Designing a minibinder against a mycobacterial glyoxalase family protein

A tryptophan in the C-terminal helix is the landmark of this site on the Mycobacterium glyoxalase/bleomycin resistance protein/dioxygenase. Beside it lie strands bearing aromatic, charged and hydroxyl side chains. Every structure and outcome here is inferred by computation, not observed in an experiment.

Target sequence: MTNLANLDCMNVQPIPEGYTSLTPFLVVDGAEAAISFYIDVFGATLVEKMAGPNDTIAHAELDFGHGRLQLSDPNPGYHLEAPGRTESVTHSVVFYCTDVDAVLARAQRAGATVREEAQTFVTGDRFGSIVDPFGQRWSIMTRVEDMDPAEREHRLASWGADNL

Starting binder sequence: AMSEFQLWPARYIYRTGREAVDKYEKADDDDDDKKEARKEFVKTVSKLLDKFQEKLADAEDPDEADKVLRKYAYKISKAKQKARKKIS

Predicted complex (target, then binder):
Amino acid sequence: MTNLANLDCMNVQPIPEGYTSLTPFLVVDGAEAAISFYIDVFGATLVEKMAGPNDTIAHAELDFGHGRLQLSDPNPGYHLEAPGRTESVTHSVVFYCTDVDAVLARAQRAGATVREEAQTFVTGDRFGSIVDPFGQRWSIMTRVEDMDPAEREHRLASWGADNL
Amino acid sequence: AMSEFQLWPARYIYRTGREAVDKYEKADDDDDDKKEARKEFVKTVSKLLDKFQEKLADAEDPDEADKVLRKYAYKISKAKQKARKKIS
Repeated sequence: MTNLANLDCMNVQPIPEGYTSLTPFLVVDGAEAAISFYIDVFGATLVEKMAGPNDTIAHAELDFGHGRLQLSDPNPGYHLEAPGRTESVTHSVVFYCTDVDAVLARAQRAGATVREEAQTFVTGDRFGSIVDPFGQRWSIMTRVEDMDPAEREHRLASWGADNL
Repeated sequence: AMSEFQLWPARYIYRTGREAVDKYEKADDDDDDKKEARKEFVKTVSKLLDKFQEKLADAEDPDEADKVLRKYAYKISKAKQKARKKIS
């Protein structure tokens, strides 16, 4: 029989299930639209949405499957400011997925700008880059070919040896 | 400056060299000839990694960066091959 005092000493998980040690928090002007964009383009699912004043999003969280993203509308009272519409950014998020080409195509149709078209490096990694409609920079990555370390090293050496 | 695509290969090239140096610094169950080969490898590749970072930082455009990436991918690979022949 479980002692009633032992029920008060339940296990604590300091890092809750479903989280890692790092979870990006983004400030986007138009967070409701951003939530829809991230669901449609990245296949995220909504975990939580908390309203703020004047139909804003005070806080929202999305589950990307292998990680989570949090976001809000701007809030000057907390010094939360959306990125500018300049070429410079202070951060970029890398989204690892199963099909970078499909993600880039969906992103572009949904209003993102493709910064770098997808390219595959000799190690079997395929990379593209976008700026979403909210000014957030994303790198989109897919490992398109697995190989053991010896084969990867051989391909890298051959690539480096080719006359530039 | 590098393109964003080039950041990934740059990190990969550095990591493969760094991991090999770390591996050989930890090895201590070889005979004296193999120990000397490992010390030479660690010295050589550590210099290559330093120079790689210096040259990459100095690259003025993506074409120049690509040449640096290819050059050091090759040089580190050759150093690894040379060490393996002496240690095997």

The binder has 88 residues and meets the target with helices 1 and 3. All mutations are in the binder, and all residues numbered above 88 are the target's. Each design is made from, and compared with, the best so far, called the baseline.

1. How does Ser3Val + Leu69Lys + Arg70Lys fare, when loop residue Ser3 grazes target Glu116, and Leu69 and Arg70 in helix 3 lie against Trp159? It ranks far lower, with no reliable binding mode predicted. A charge replacing leucine beside the indole may be responsible, though no mutation is isolated.

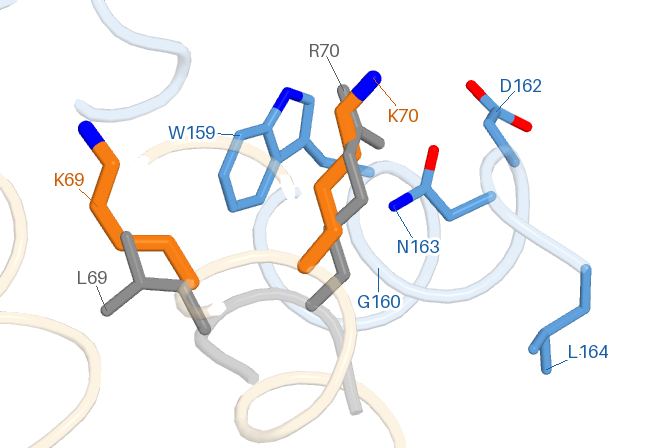
Arg70Lys and Leu69Lys near target Trp159 and Gly160, with old side chains gray, new ones orange and target residues blue. Here and below, any dashes link polar atoms that lie close in one sampled model; the text goes by what most predictions agree on, which may be fewer bonds.

2. What comes of Pro9Tyr + Leu69Ile + Arg70Val, given that Pro9 in helix 1 touches target Phe121 and the other two touch Trp159? The design ranks far lower and cannot be placed confidently. Tyrosine may crowd the interface, and adjacent beta-branched residues may weaken helix 3.

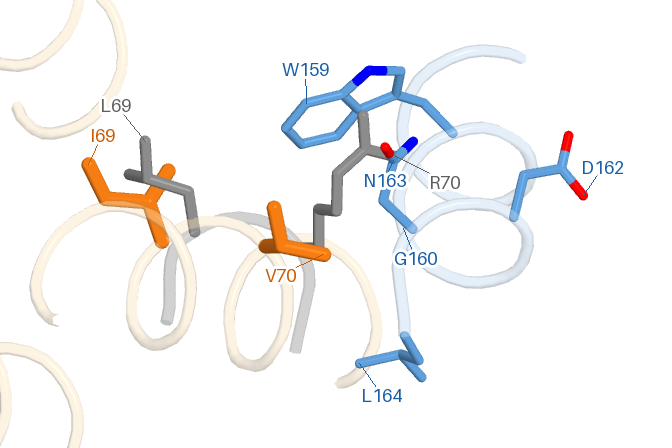
Arg70Val and Leu69Ile beside target Trp159 and Gly160.

3. Glu4 in helix 1 pairs with target Arg115, touches Phe127 and hydrogen-bonds to Ser129 and Ser139. In helix 3, Arg70 bonds to Trp159's backbone and Lys80 pairs with Glu153. What does Glu4Asp + Arg70Lys + Lys80Leu do? It ranks about level, and the baseline stays. Asp4 keeps Arg115 but loses Phe127 and both serines, Lys70 gives up the backbone bond while reaching Asn163, and Leu80 rests against Glu153. New packing by binder Tyr74 and Ser77 may offset the losses.

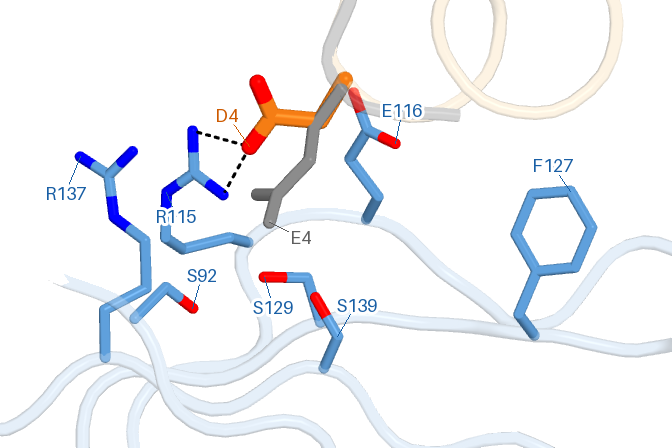
Glu4Asp among target Arg115, Ser129 and Ser139.

4. What about Glu4Ser + Ser77Leu, which changes that same glutamate and a helix 3 serine touching target Ala157? This pair ranks far lower, without a dependable modelled complex. Serine is short and neutral, so losing the Arg115 salt bridge is a plausible cause.

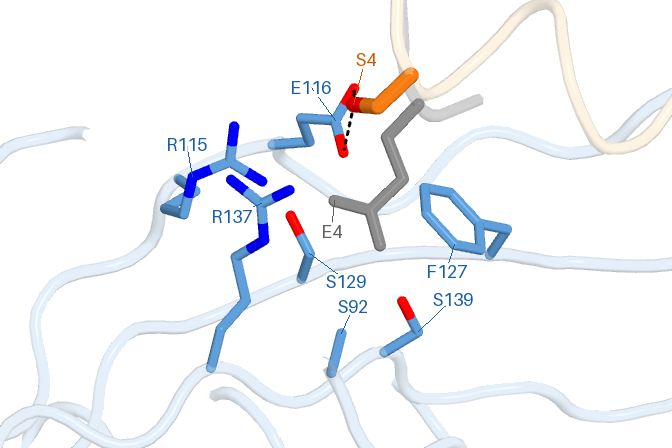
Glu4Ser facing target Arg115, Ser129 and Ser139.

5. Phe5 in helix 1 lies against target Gln119, Phe121 and Phe127, while Lys67 in helix 3 has no lasting contact. Where does Phe5Arg + Lys67Phe land? It ranks about the same and is not kept. Arg5 leaves Phe121 but pairs with Glu116 and bonds to the backbones of Glu117 and Phe127, perhaps replacing aromatic packing with polar contacts. Phe67 finds no partner.

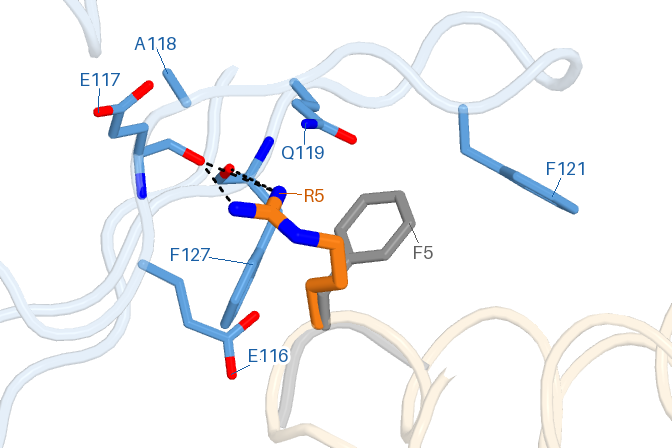
Phe5Arg with target Glu116, Phe121 and Phe127.

6. How does Phe5Tyr + Trp8Lys + Arg70Gln compare, when Phe5 meets the target's phenylalanines, Trp8 in helix 1 covers Met141 and Arg70 meets Trp159? It ranks far lower, and its placement is uncertain. Putting a charge against nonpolar Met141 could be costly, but the other mutations may contribute.

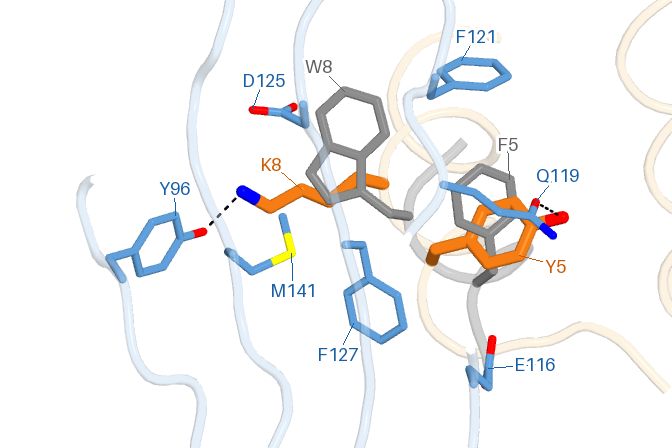
Phe5Tyr and Trp8Lys near target Phe121, Phe127 and Met141.

7. What follows from Leu69Phe + Arg70Gln + Arg84His, which alters two contacts with target Trp159 and a helix 3 salt bridge to Glu153? The result ranks far lower, with no convincing docked arrangement. A rigid ring may fit poorly against Trp159, although removing both arginines could also matter.

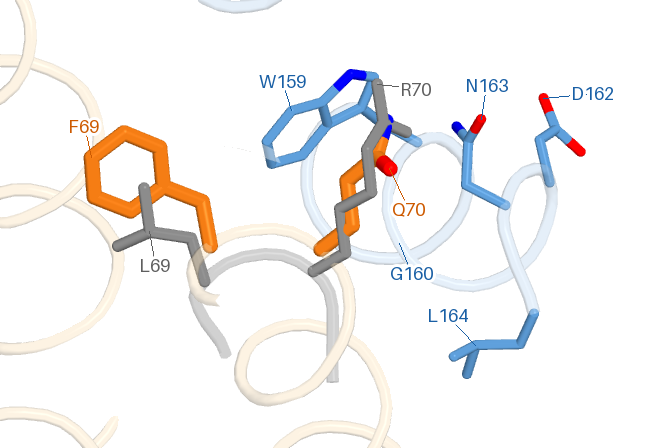
Arg70Gln and Leu69Phe around target Trp159 and Gly160.

8. Ile13 in helix 1 touches target Leu156, near Leu69's contact with Trp159. What happens with Ile13Thr + Leu69Phe? It ranks far lower, and no trustworthy complex emerges. Both arginines remain, so the likely trouble is the nonpolar patch: threonine is smaller and more polar, phenylalanine bulkier.

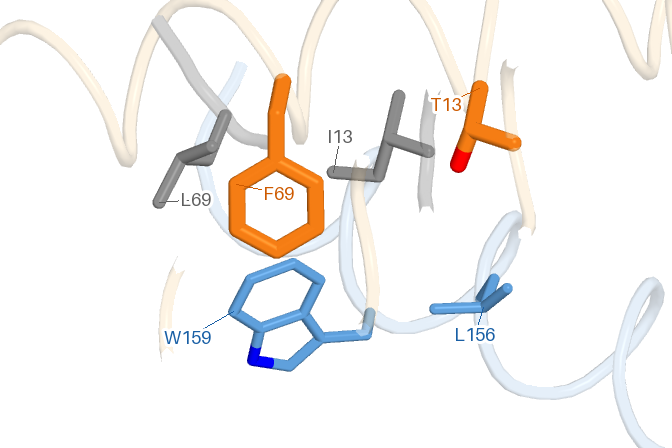
Leu69Phe and Ile13Thr beside target Leu156 and Trp159.

9. Ser3 only brushes target Glu116, and Lys85 in helix 3 has no regular partner. How does Ser3Thr + Lys85Glu do? It ranks higher and becomes the baseline. Thr3 still brushes Glu116 and Glu85 stays unengaged, so the contacts do not explain the gain.

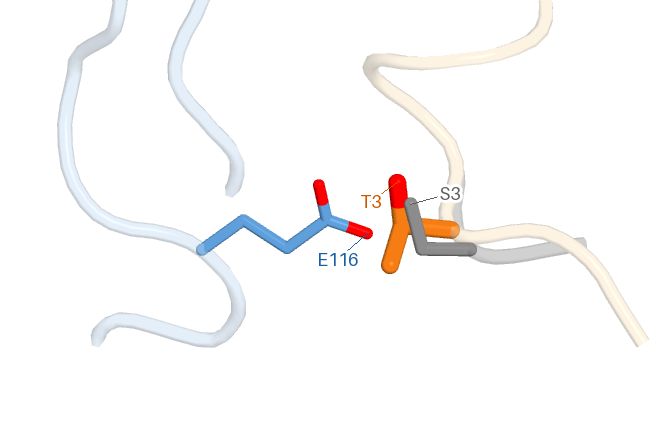
Ser3Thr next to target Glu116.

10. Pro9 touches target Phe121, Tyr12 in helix 1 spans Thr123, Arg152 and Leu156, and Asp66 in helix 3 skims Trp159 and Asn163. Where does Pro9Val + Tyr12Met + Asp66Glu rank? Higher, and all three mutations carry forward. Val9 reaches both Phe121 and Trp159, Met12 lies against Phe121 and Thr123, and Glu66 skims only Trp159. Valine may help by adding nonpolar contact and restoring a helical backbone hydrogen bond, but its share is unknown.

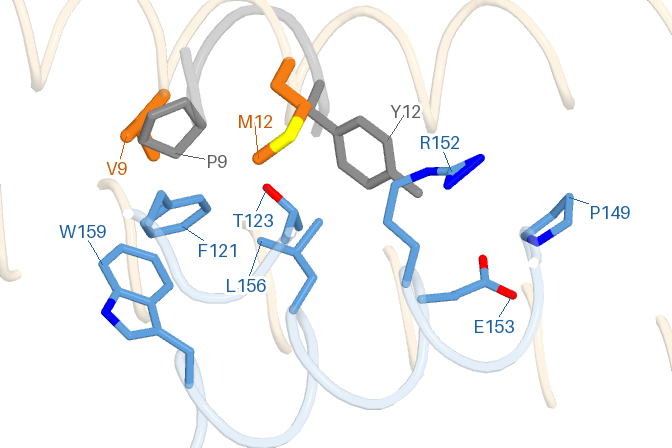
Tyr12Met and Pro9Val among target Phe121, Thr123, Leu156 and Trp159.

11. What does Phe5Met + Ala73Gly + Arg84Phe bring, with Phe5 on the target's strands, Ala73 in helix 3 against Leu156 and Trp159, and Arg84 now just grazing Glu153? The design ranks lower. Met5 keeps phenylalanine's partners, but Gly73 scarcely reaches Leu156 and Phe84 has no stable contact. Glycine may leave a gap and loosen the helix.

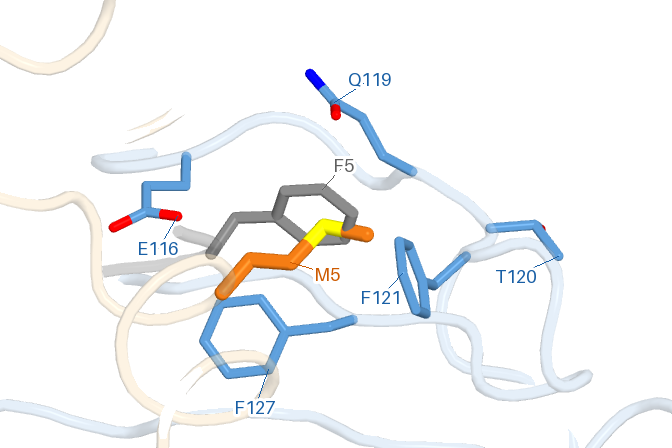
Phe5Met against target Gln119, Phe121 and Phe127.

12. Met12 contacts target Phe121 and Thr123, Leu69 contacts Trp159, and Ser77 contacts Ala157. How does Met12Tyr + Leu69Met + Ser77Tyr fare? This combination ranks higher and is the new baseline. Tyr12 regains Arg152 and Leu156, Met69 keeps Trp159, and Tyr77 covers Glu153 as well as Ala157, though Val9 loses Trp159. Broader coverage of the target helix and methionine's flexibility may both help.

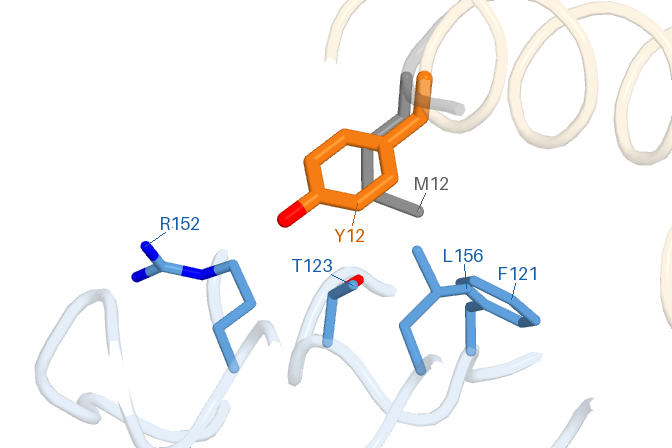
Met12Tyr with target Phe121, Thr123, Arg152 and Leu156.

13. Glu4 now pairs with both target Arg115 and Arg137, while Lys67 remains free. What is the effect of Glu4Gln + Lys67Arg? It ranks lower. Gln4 hydrogen-bonds to Arg115 and both serines but forms neither salt bridge. Since Arg67 makes no lasting contact, the missing negative charge is the likeliest reason.

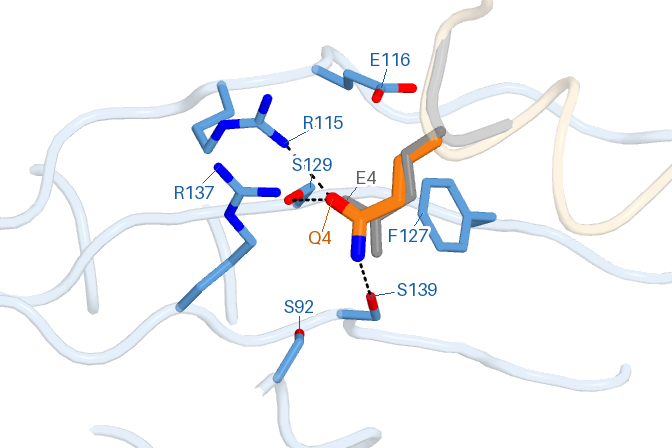
Glu4Gln among target Arg115, Arg137, Ser129 and Ser139.

14. How about Glu4Trp + Lys67Arg + Arg84Phe, which changes those same residues and Arg84, again paired with target Glu153? The trio ranks far lower. Trp4 lies against Phe127 and bonds to Ser139, while Arg67 and Phe84 have no steady partners. Losing salt bridges at both ends of the interface probably outweighs the ring's packing.

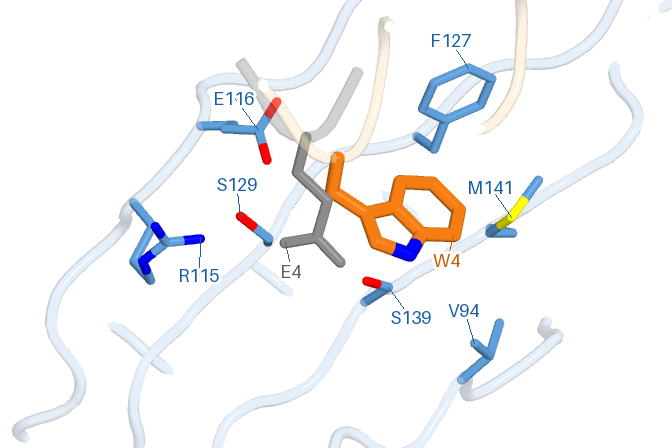
Glu4Trp near target Arg115, Phe127 and Ser139.

15. With Glu4 engaging the target's arginines and serines, and Ile13 on Leu156, where does Glu4Asp + Ile13Thr land? It ranks far lower. Asp4 keeps both salt bridges but misses Ser139, and Thr13 hardly reaches Leu156. Aspartate was tolerated in design 3, which points toward threonine, although the baseline and accompanying mutations differed.

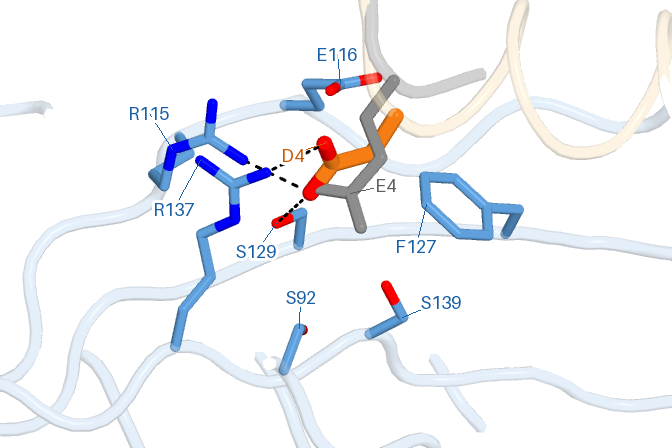
Glu4Asp facing target Arg115, Arg137, Ser129 and Ser139.

16. Phe5 covers target Gln119, Thr120, Phe121 and Phe127, Tyr12 spans Thr123, Arg152 and Leu156, and Glu66 skims Trp159. What comes of Phe5Val + Tyr12Thr + Glu66Asp? It ranks far lower, with no credible placement predicted. Two short, beta-branched side chains may both lack reach and destabilize helix 1.

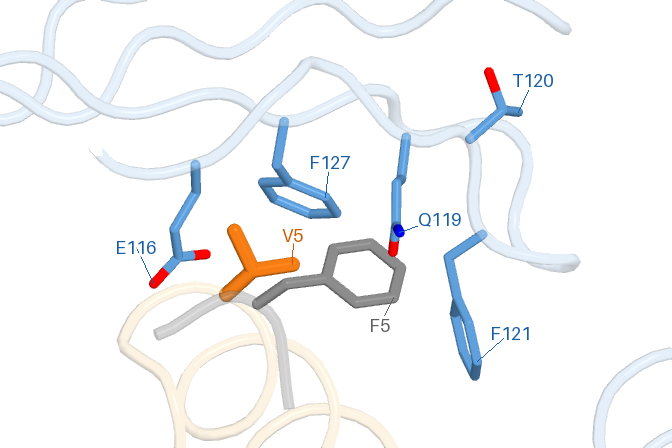
Phe5Val beside target Gln119, Phe121 and Phe127.

17. How does Tyr12Trp + Ile13Leu compare, changing two neighbors that share target Leu156? The pair ranks far lower. Trp12 retains tyrosine's partners, whereas Leu13 only brushes Leu156 and Trp159. Isoleucine's shape may matter here, though tryptophan's bulk cannot be excluded.

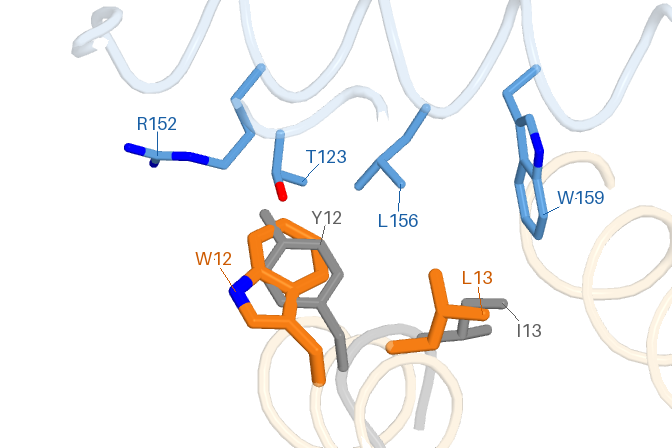
Tyr12Trp and Ile13Leu near target Thr123, Arg152, Leu156 and Trp159.

The best overall is design 12, which ranks far higher than the start and has a confidently predicted interface. It carries Ser3Thr + Pro9Val + Asp66Glu + Leu69Met + Ser77Tyr + Lys85Glu.

Final sequence: AMTEFQLWVARYIYRTGREAVDKYEKADDDDDDKKEARKEFVKTVSKLLDKFQEKLADAEDPDEAEKVMRKYAYKIYKAKQKAREKIS

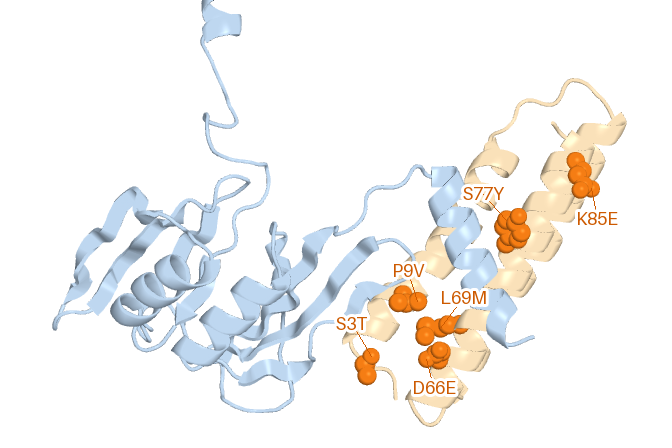
The final complex, with the target pale blue, the binder pale orange and side chains that differ from the start as orange spheres.

In binder helix 1, the predictions favor glutamate at position 4, with the charge for target Arg115 and Arg137 and the length for Ser129 and Ser139. Phe5, Trp8 and Val9 cover the target's Phe121, Phe127 and Met141, although arginine appears tolerable at 5. Tyr12 and Ile13 meet target Leu156. Methionine is workable at 12, but every design replacing Ile13 ranks far lower.

In helix 3, they favor methionine or leucine at 69, a long basic residue at 70 and alanine at 73 around target Trp159. Tyr74 and Tyr77 extend along the target helix, and Lys80 and Arg84 pair with its Glu153, though the Lys80 bridge seems dispensable.

For predicted binding, avoid a neutral residue at 4, lysine at 8 or 69, short beta-branched residues at 5 and 12, rings at 9 or 69, beta-branching at 69 and 70, and glycine at 73. Each preference is an inference, since every design changes several residues together.